# Nanobody interface notes: 7,8-dihydroneopterin aldolase

Target, 7,8-dihydroneopterin aldolase from Bacteroidia: MTTQIRLDKMKFYAYHGVMEQERNVGNHFTVDLTITAPLEAATRTDALEDTINYAEVFAVVKREMDIPSRLLEHVGGRILASLKASFPQITALEVKVSKMSPPFGGDVESAAVILRETYKA

Starting nanobody, with both chains numbered sequentially: QVQLVESGGGSVQAGGSLRLSCAASGSILRFQRIGWYRQAPGKQRELVAAIIAGVSTKYADFVKGRFTISRDNAKNTVYLQMNSLKPEDTAVYYCKAAIVSIENAASFDEYWGQGTQVTVSS

Structure prediction before any mutation:
Amino acid sequence: MTTQIRLDKMKFYAYHGVMEQERNVGNHFTVDLTITAPLEAATRTDALEDTINYAEVFAVVKREMDIPSRLLEHVGGRILASLKASFPQITALEVKVSKMSPPFGGDVESAAVILRETYKA
Amino acid sequence: QVQLVESGGGSVQAGGSLRLSCAASGSILRFQRIGWYRQAPGKQRELVAAIIAGVSTKYADFVKGRFTISRDNAKNTVYLQMNSLKPEDTAVYYCKAAIVSIENAASFDEYWGQGTQVTVSS
Repeated sequence: MTTQIRLDKMKFYAYHGVMEQERNVGNHFTVDLTITAPLEAATRTDALEDTINYAEVFAVVKREMDIPSRLLEHVGGRILASLKASFPQITALEVKVSKMSPPFGGDVESAAVILRETYKA
Repeated sequence: QVQLVESGGGSVQAGGSLRLSCAASGSILRFQRIGWYRQAPGKQRELVAAIIAGVSTKYADFVKGRFTISRDNAKNTVYLQMNSLKPEDTAVYYCKAAIVSIENAASFDEYWGQGTQVTVSS
């Protein structure tokens, strides 16, 4: 059995960006997260301790989003590392960090990076 | 580099109590995970209790409310209060911390203390 937890469209106001204006003014970001872990016990027991607590996951993501990075890849990397460090049972992660209405002169709804990692069991 | 130093181990009778301390050389506010692991002879290390993301605590099933993890941010110290100790709790107890690497934020570092022996006699 493959078990995943998703947190979709976590919304943040944050200060990531290469441009000084971006770091001073901030922007709206979203984070989409897929966590793969051995959670089959929770499917049988209905016990909270047998799963990864998504409120704790959100707190980890928020701590990283509150620290400005120049690149979305960099904050995405910190999110992956912090989640794996916080929840050692994670076997795979995918994070998408999206900057809404990015100020580079193009007419796009968002610019995003997607990072995927797998970890040895 | 983070250094972790455990203290408070020793010998007690079954039903007794001990308080373990883990002193960190730097601010514990930055840790993604810090907690206690134990290893009995012939067994693998197992989680006892941890503080996750500075906001919540997790306990192994065998703890059953007997142990409490806490922290003192001003002293950069994490504690494990162990009550109602059983002979089965006899082990070396280790402090472990995980923090996102300063040099490479796409990775994290793990640090272990040296361990402190806890012996619970019948």

The structures and binding effects described here are all computed estimates, and only experiments could confirm them.

## CDR2 Ser56 and the end of CDR3

The first mutant carried two substitutions, S56T in CDR2 and F108Y in CDR3. Introduced into this binder, the pair was a predicted setback for binding, and the starting design stayed the template. There, the binder's Ser56 hydrogen-bonded to the target's Glu56, while its Phe108 packed on the target's Lys84 and Ala85. The mutant's new contacts could not be read, because the model did not place it reliably. Both substitutions were small, one adding a methyl and the other a hydroxyl, so a likely reason is that these spots had little slack for extra atoms. Which one mattered more is unknown.

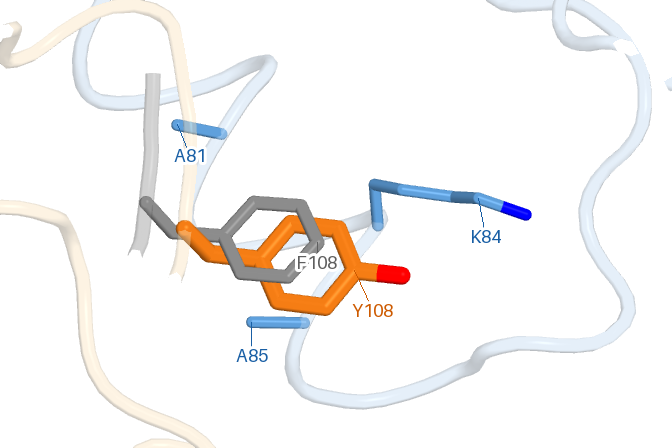
Close-up of F108Y with the target's Ala81, Lys84 and Ala85; the old side chain is gray, the new one orange and the target's residues blue. Throughout, dashed lines are the polar contacts of just the one model drawn; only those that persist from model to model count as bonds in the text.

The next mutant was A105Y, in CDR3. Its interface with the target was predicted to be plausibly less stable, and the template was kept. The binder's Ala105 packed on the target's His74 and Arg78, both on a helix. No trustworthy position emerged for the tyrosine, so its contacts remain unknown. Since alanine already sat against both residues, the large aromatic ring was probably too big for the space.

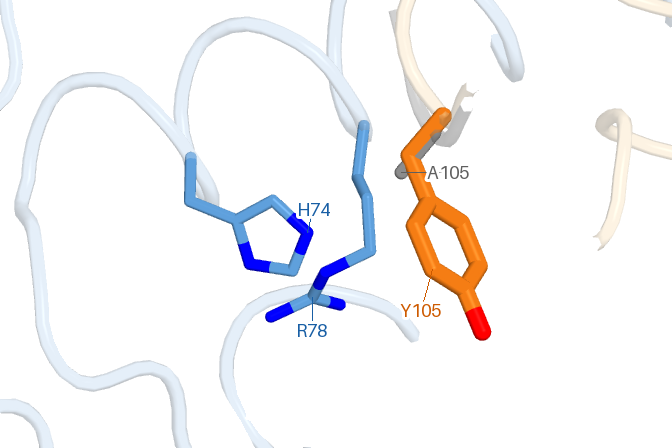
Close-up of A105Y beside the target's His74 and Arg78.

## Loop positions and the start of CDR3

G54L in CDR2 and S101D in CDR3 were introduced together. The pair was predicted to be neutral for binding, and the template did not change. The binder's Gly54 had only grazed the target's Arg63, and its Ser101 had no lasting contact with the target. Afterwards neither Leu54 nor Asp101 held one either. That fits the flat result: side chains that do not meet the target have little direct say in binding. A small gain and a small loss cancelling out cannot be excluded.

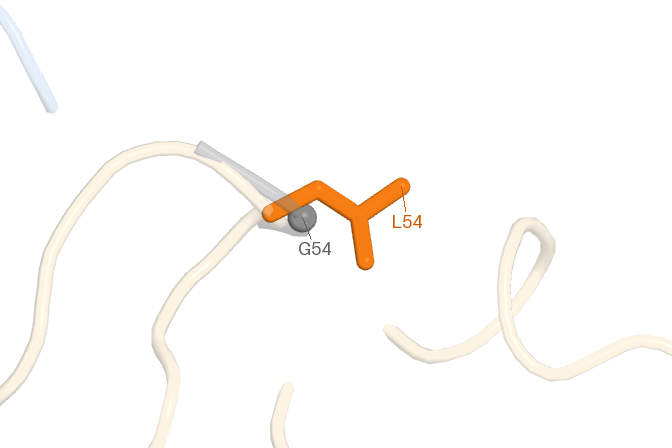
Close-up of G54L, with no target residue near enough to be drawn.

A98V changed one residue at the start of CDR3. Predicted binding to the target was examined for this variant, and the result was a large loss relative to the template, which was retained. The binder's Ala98 packed on the target's Ala85, one small side chain against another. The model gave no dependable placement for Val98. Valine is only slightly larger and just as nonpolar, so size is the likelier problem, with little spare room at this contact.

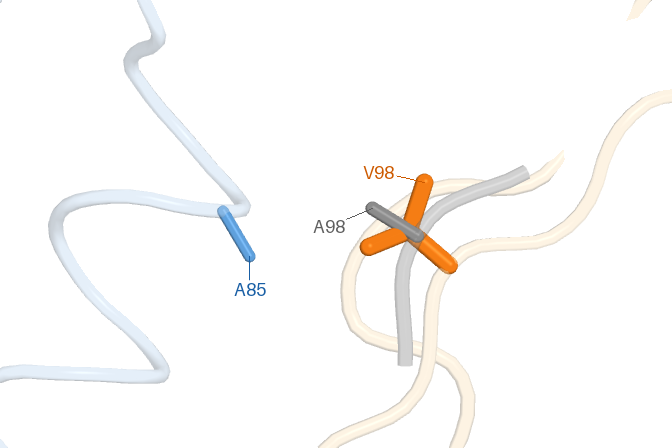
Close-up of A98V against the target's Ala85.

K58Y in CDR2 and A106L in CDR3 came as a pair. Probably, they left the binder binding the target much less tightly, so the template stood. The binder's Lys58 had lain at the margin of the target's Glu49, Thr51 and Gln89, and its Ala106 had made slight contact with Gly77 and Ala81. Where the new side chains went could not be told with confidence. K58Y removed a positive charge near an acidic residue, and A106L added bulk; either could have contributed, and the pair does not separate them.

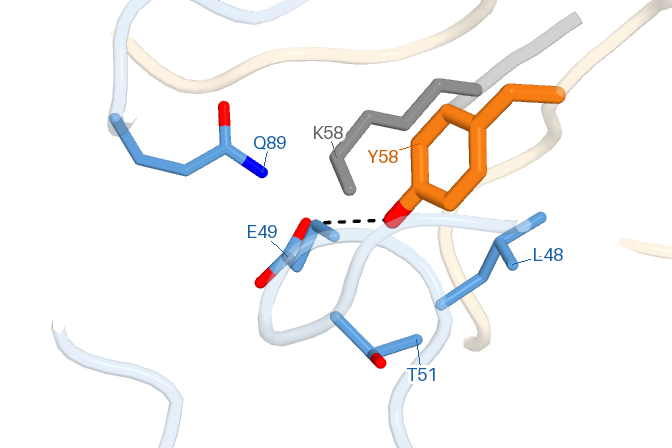
Close-up of K58Y near the target's Leu48, Glu49, Thr51 and Gln89.

## CDR3 Ala105 and Ser107, with CDR2 Ile52

This mutant combined A105L and S107A, both in CDR3. Introduced into this binder, the two were a predicted setback for binding, and the template was unchanged. Ala105 was the residue packed on the target's His74 and Arg78, while the binder's Ser107 lightly touched Ala81. The mutant's pose was too uncertain to show what replaced those contacts. Leucine is nonpolar like alanine but much larger, so crowding at 105 is a reasonable suspicion, though S107A may have shared in the loss.

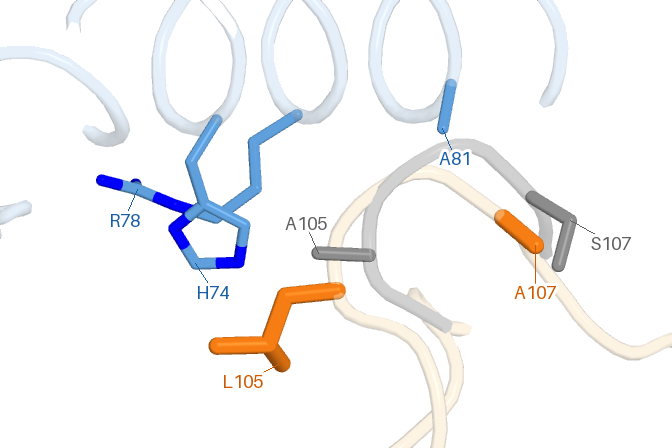
Close-up of A105L and S107A with the target's His74, Arg78 and Ala81.

S107I tested Ser107 alone. The interface with the target after this substitution was predicted to be plausibly far less stable, and the template was kept. Ser107 had made only a light contact with the target's Ala81, and the model could not settle where Ile107 would go. A weak contact does not imply free space: the bulkier, branched isoleucine probably did not fit where the small serine had.

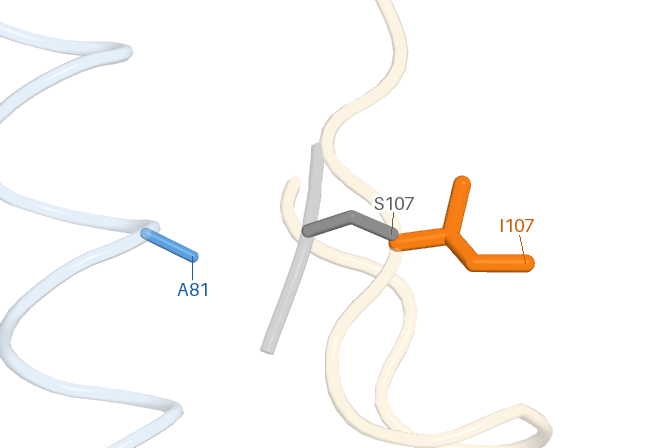
Close-up of S107I, laid onto the template's pose, near the target's Ala81.

The next mutant joined I52E in CDR2 to S107R in CDR3. The pair was predicted to be strongly unfavorable for binding, and the template remained in place. The binder's Ile52 had packed on the target's Phe87, a nonpolar contact, and Ser107 had brushed Ala81. No reliable arrangement was found for the mutant. A charged glutamate is a poor partner for an aromatic ring, and arginine is far larger than serine, so both changes are plausible causes.

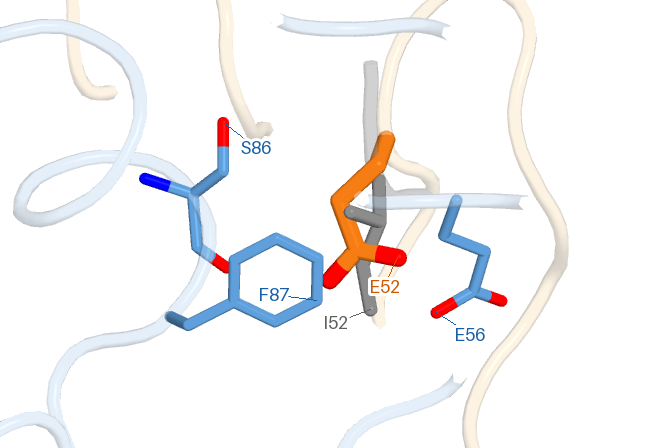
Close-up of I52E, laid onto the template's pose, with the target's Glu56, Ser86 and Phe87.

S107L placed another nonpolar side chain at 107. Predicted binding to the target was examined for this variant, and the result was a loss relative to the template, which was carried on. As before, the residue being replaced touched the target's Ala81 only lightly, and the contacts of Leu107 could not be assigned. Leucine is again much larger than serine, so limited room is the simplest inference.

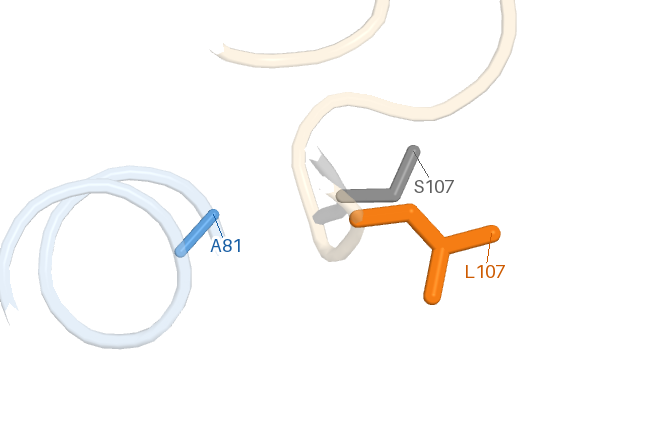
Close-up of S107L near the target's Ala81.

## CDR3 Val100 and CDR1 Gln32

V100A trimmed a side chain in the middle of CDR3. Probably, it left the binder binding the target less tightly, and the template was not replaced. The binder's Val100 had packed on the target's Ala81 and Ser82, on the helix. The contacts of Ala100 could not be modelled with confidence. The shorter side chain offers less nonpolar surface, which probably weakened the packing.

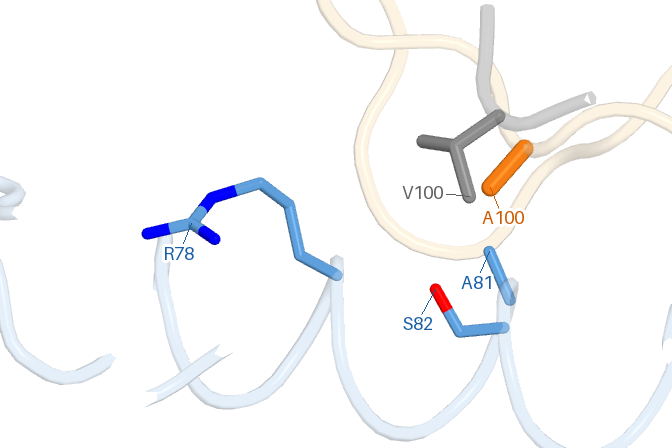
Close-up of V100A with the target's Arg78, Ala81 and Ser82.

Q32K in CDR1 was paired with I102E in CDR3. Introduced into this binder, the two were a predicted improvement for binding, and the mutant became the new template. The binder's Gln32 had packed on the target's Ser82 and Ala85, and its backbone had hydrogen-bonded to Ser86. Lys32 instead formed a salt bridge with the target's Glu64 and still packed on Ala85. Glu102, like Ile102 before it, had no steady contact with the target. Elsewhere, the binder's Lys58 gained a salt bridge with Glu56, while Leu29 lost its backbone hydrogen bond to Arg63. The new charge pairing is a likely reason for the gain, but I102E was never tested alone.

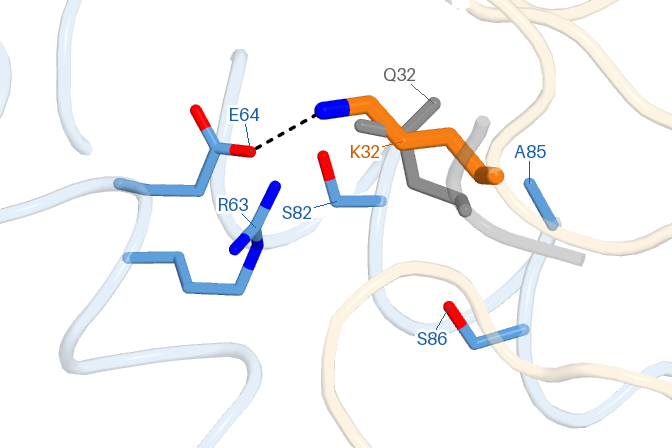
Close-up of Q32K with the target's Arg63, Glu64, Ser82, Ala85 and Ser86.

## CDR2 Tyr59, and CDR3 Ile99 with Ser107

Y59F removed a hydroxyl at the end of CDR2. The interface with the target was predicted to be plausibly as stable as before, and the template was left alone. Neither the binder's Tyr59 nor Phe59 made a lasting contact with the target. With no interaction there for the hydroxyl to support, its loss would be expected to matter little.

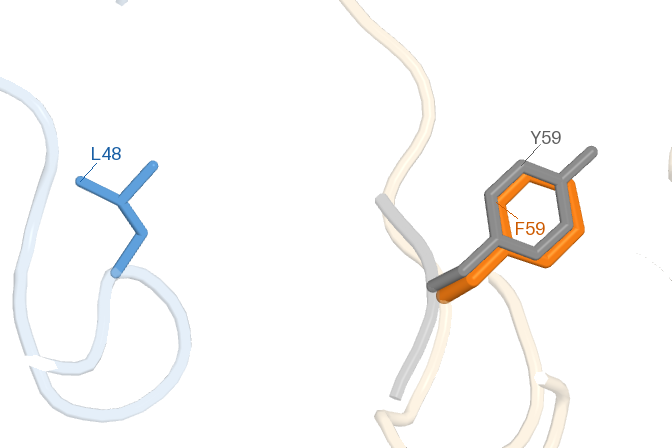
Close-up of Y59F near the target's Leu48.

I99M and S107A, both in CDR3, were made together. The pair was predicted to be favorable for binding, and this mutant was adopted as the template. The binder's Ile99 had made no steady contact, whereas Met99 just reached the target's Ala85. Ala107 kept the same slight touch on Ala81 that Ser107 had made, and Ala105 no longer packed on Arg78. These contacts do not explain the gain, nor do they show which substitution brought it.

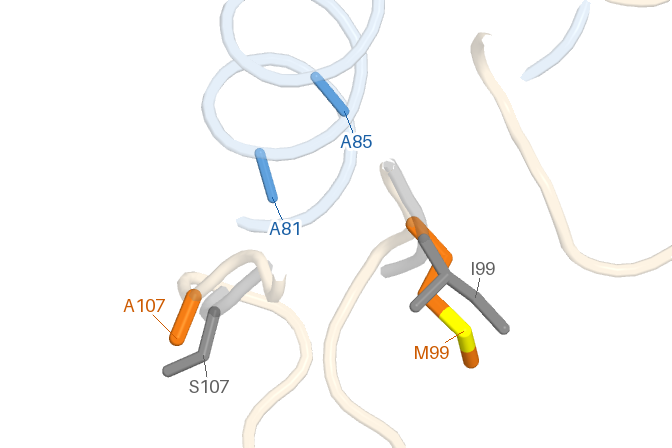
Close-up of S107A and I99M with the target's Ala81 and Ala85.

## CDR2 Ile52, Ala53 and Val55

I52Q and V55K put two polar side chains into CDR2. Predicted binding to the target was examined for this variant, and the result was a large loss relative to the template, which was kept. The binder's Ile52 had packed on the target's Phe87, and its Val55 on Glu56 and Ala59. The mutant had no pose firm enough to interpret. Swapping two nonpolar side chains for polar ones probably cost packing, and the lysine's nearness to Glu56 evidently did not make up for it.

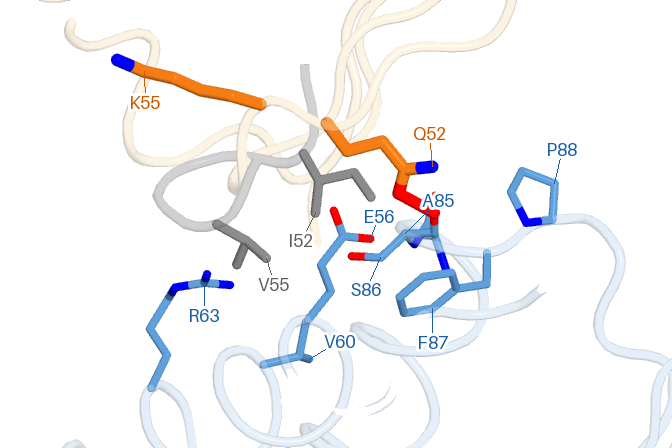
Close-up of I52Q and V55K with the target's Glu56, Val60, Arg63, Ala85, Ser86, Phe87 and Pro88.

A53I enlarged a nonpolar side chain in the same loop. Probably, it left the binder binding the target more tightly, and the substitution was carried forward. In the template, the binder's Ala53 had only skimmed the target's Arg63; with Ile53, the backbone at this position hydrogen-bonded to Arg63. That bond may account for part of the gain, though the contacts do not show what the larger side chain itself contributed.

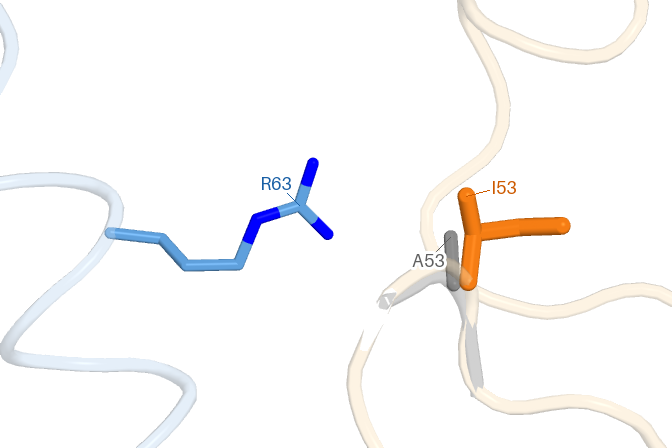
Close-up of A53I beside the target's Arg63.

## The final nanobody

The overall best design was the A53I mutant, which also carried Q32K, I99M, I102E and S107A. It was predicted to bind far better than the starting nanobody.

Final nanobody: QVQLVESGGGSVQAGGSLRLSCAASGSILRFKRIGWYRQAPGKQRELVAAIIIGVSTKYADFVKGRFTISRDNAKNTVYLQMNSLKPEDTAVYYCKAAMVSEENAAAFDEYWGQGTQVTVSS

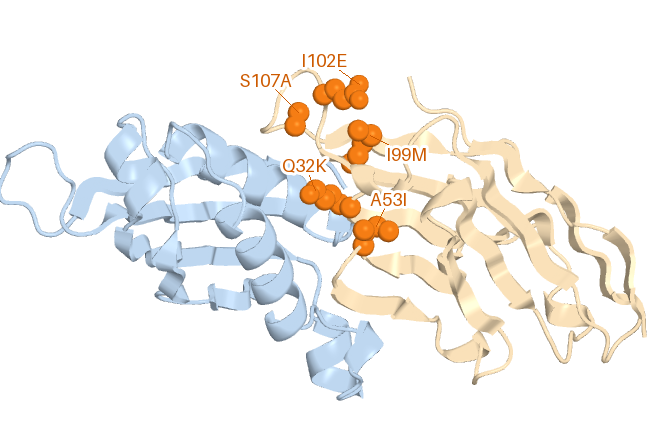
The whole final complex, with the target pale blue, the binder pale orange and the side chains that differ from the start shown as orange spheres.

## What this target wants from a binder

The predictions favor small side chains where CDR3 meets the target's helix. Position 98 wants alanine, since even valine was costly. Position 105 also favors alanine, with tyrosine worse alone and leucine worse in a pair. Position 107 suits serine or alanine; isoleucine and leucine each lost alone, and arginine lost alongside I52E.

Small is not a rule for the whole loop. Position 100 favors valine over alanine, to pack on Ala81 and Ser82. Phe108 is best kept, though tyrosine was tried only together with S56T.

In CDR2, the predictions favor nonpolar side chains at 52, facing Phe87, and at 55, beside Glu56 and Ala59. Polar replacements there lost heavily, but always in combination. Isoleucine is favored at 53, and Ser56 is worth keeping for its hydrogen bond to Glu56.

Positive charge suits the target's acidic patches: Lys32 pairs with Glu64, and Lys58 with Glu56. The support for both is tentative, because neither position was tested alone. Arg33, which hydrogen-bonds to the backbone of Ser86 and packs on Pro88, was never varied. The binder's Asp61 sits near the target's Glu49, an untested clash of like charges.

Positions 54, 59 and 101 appear tolerant, so changes there are expected to matter less. What to avoid is added bulk at 98, 105 and 107, and polar or charged groups against Phe87.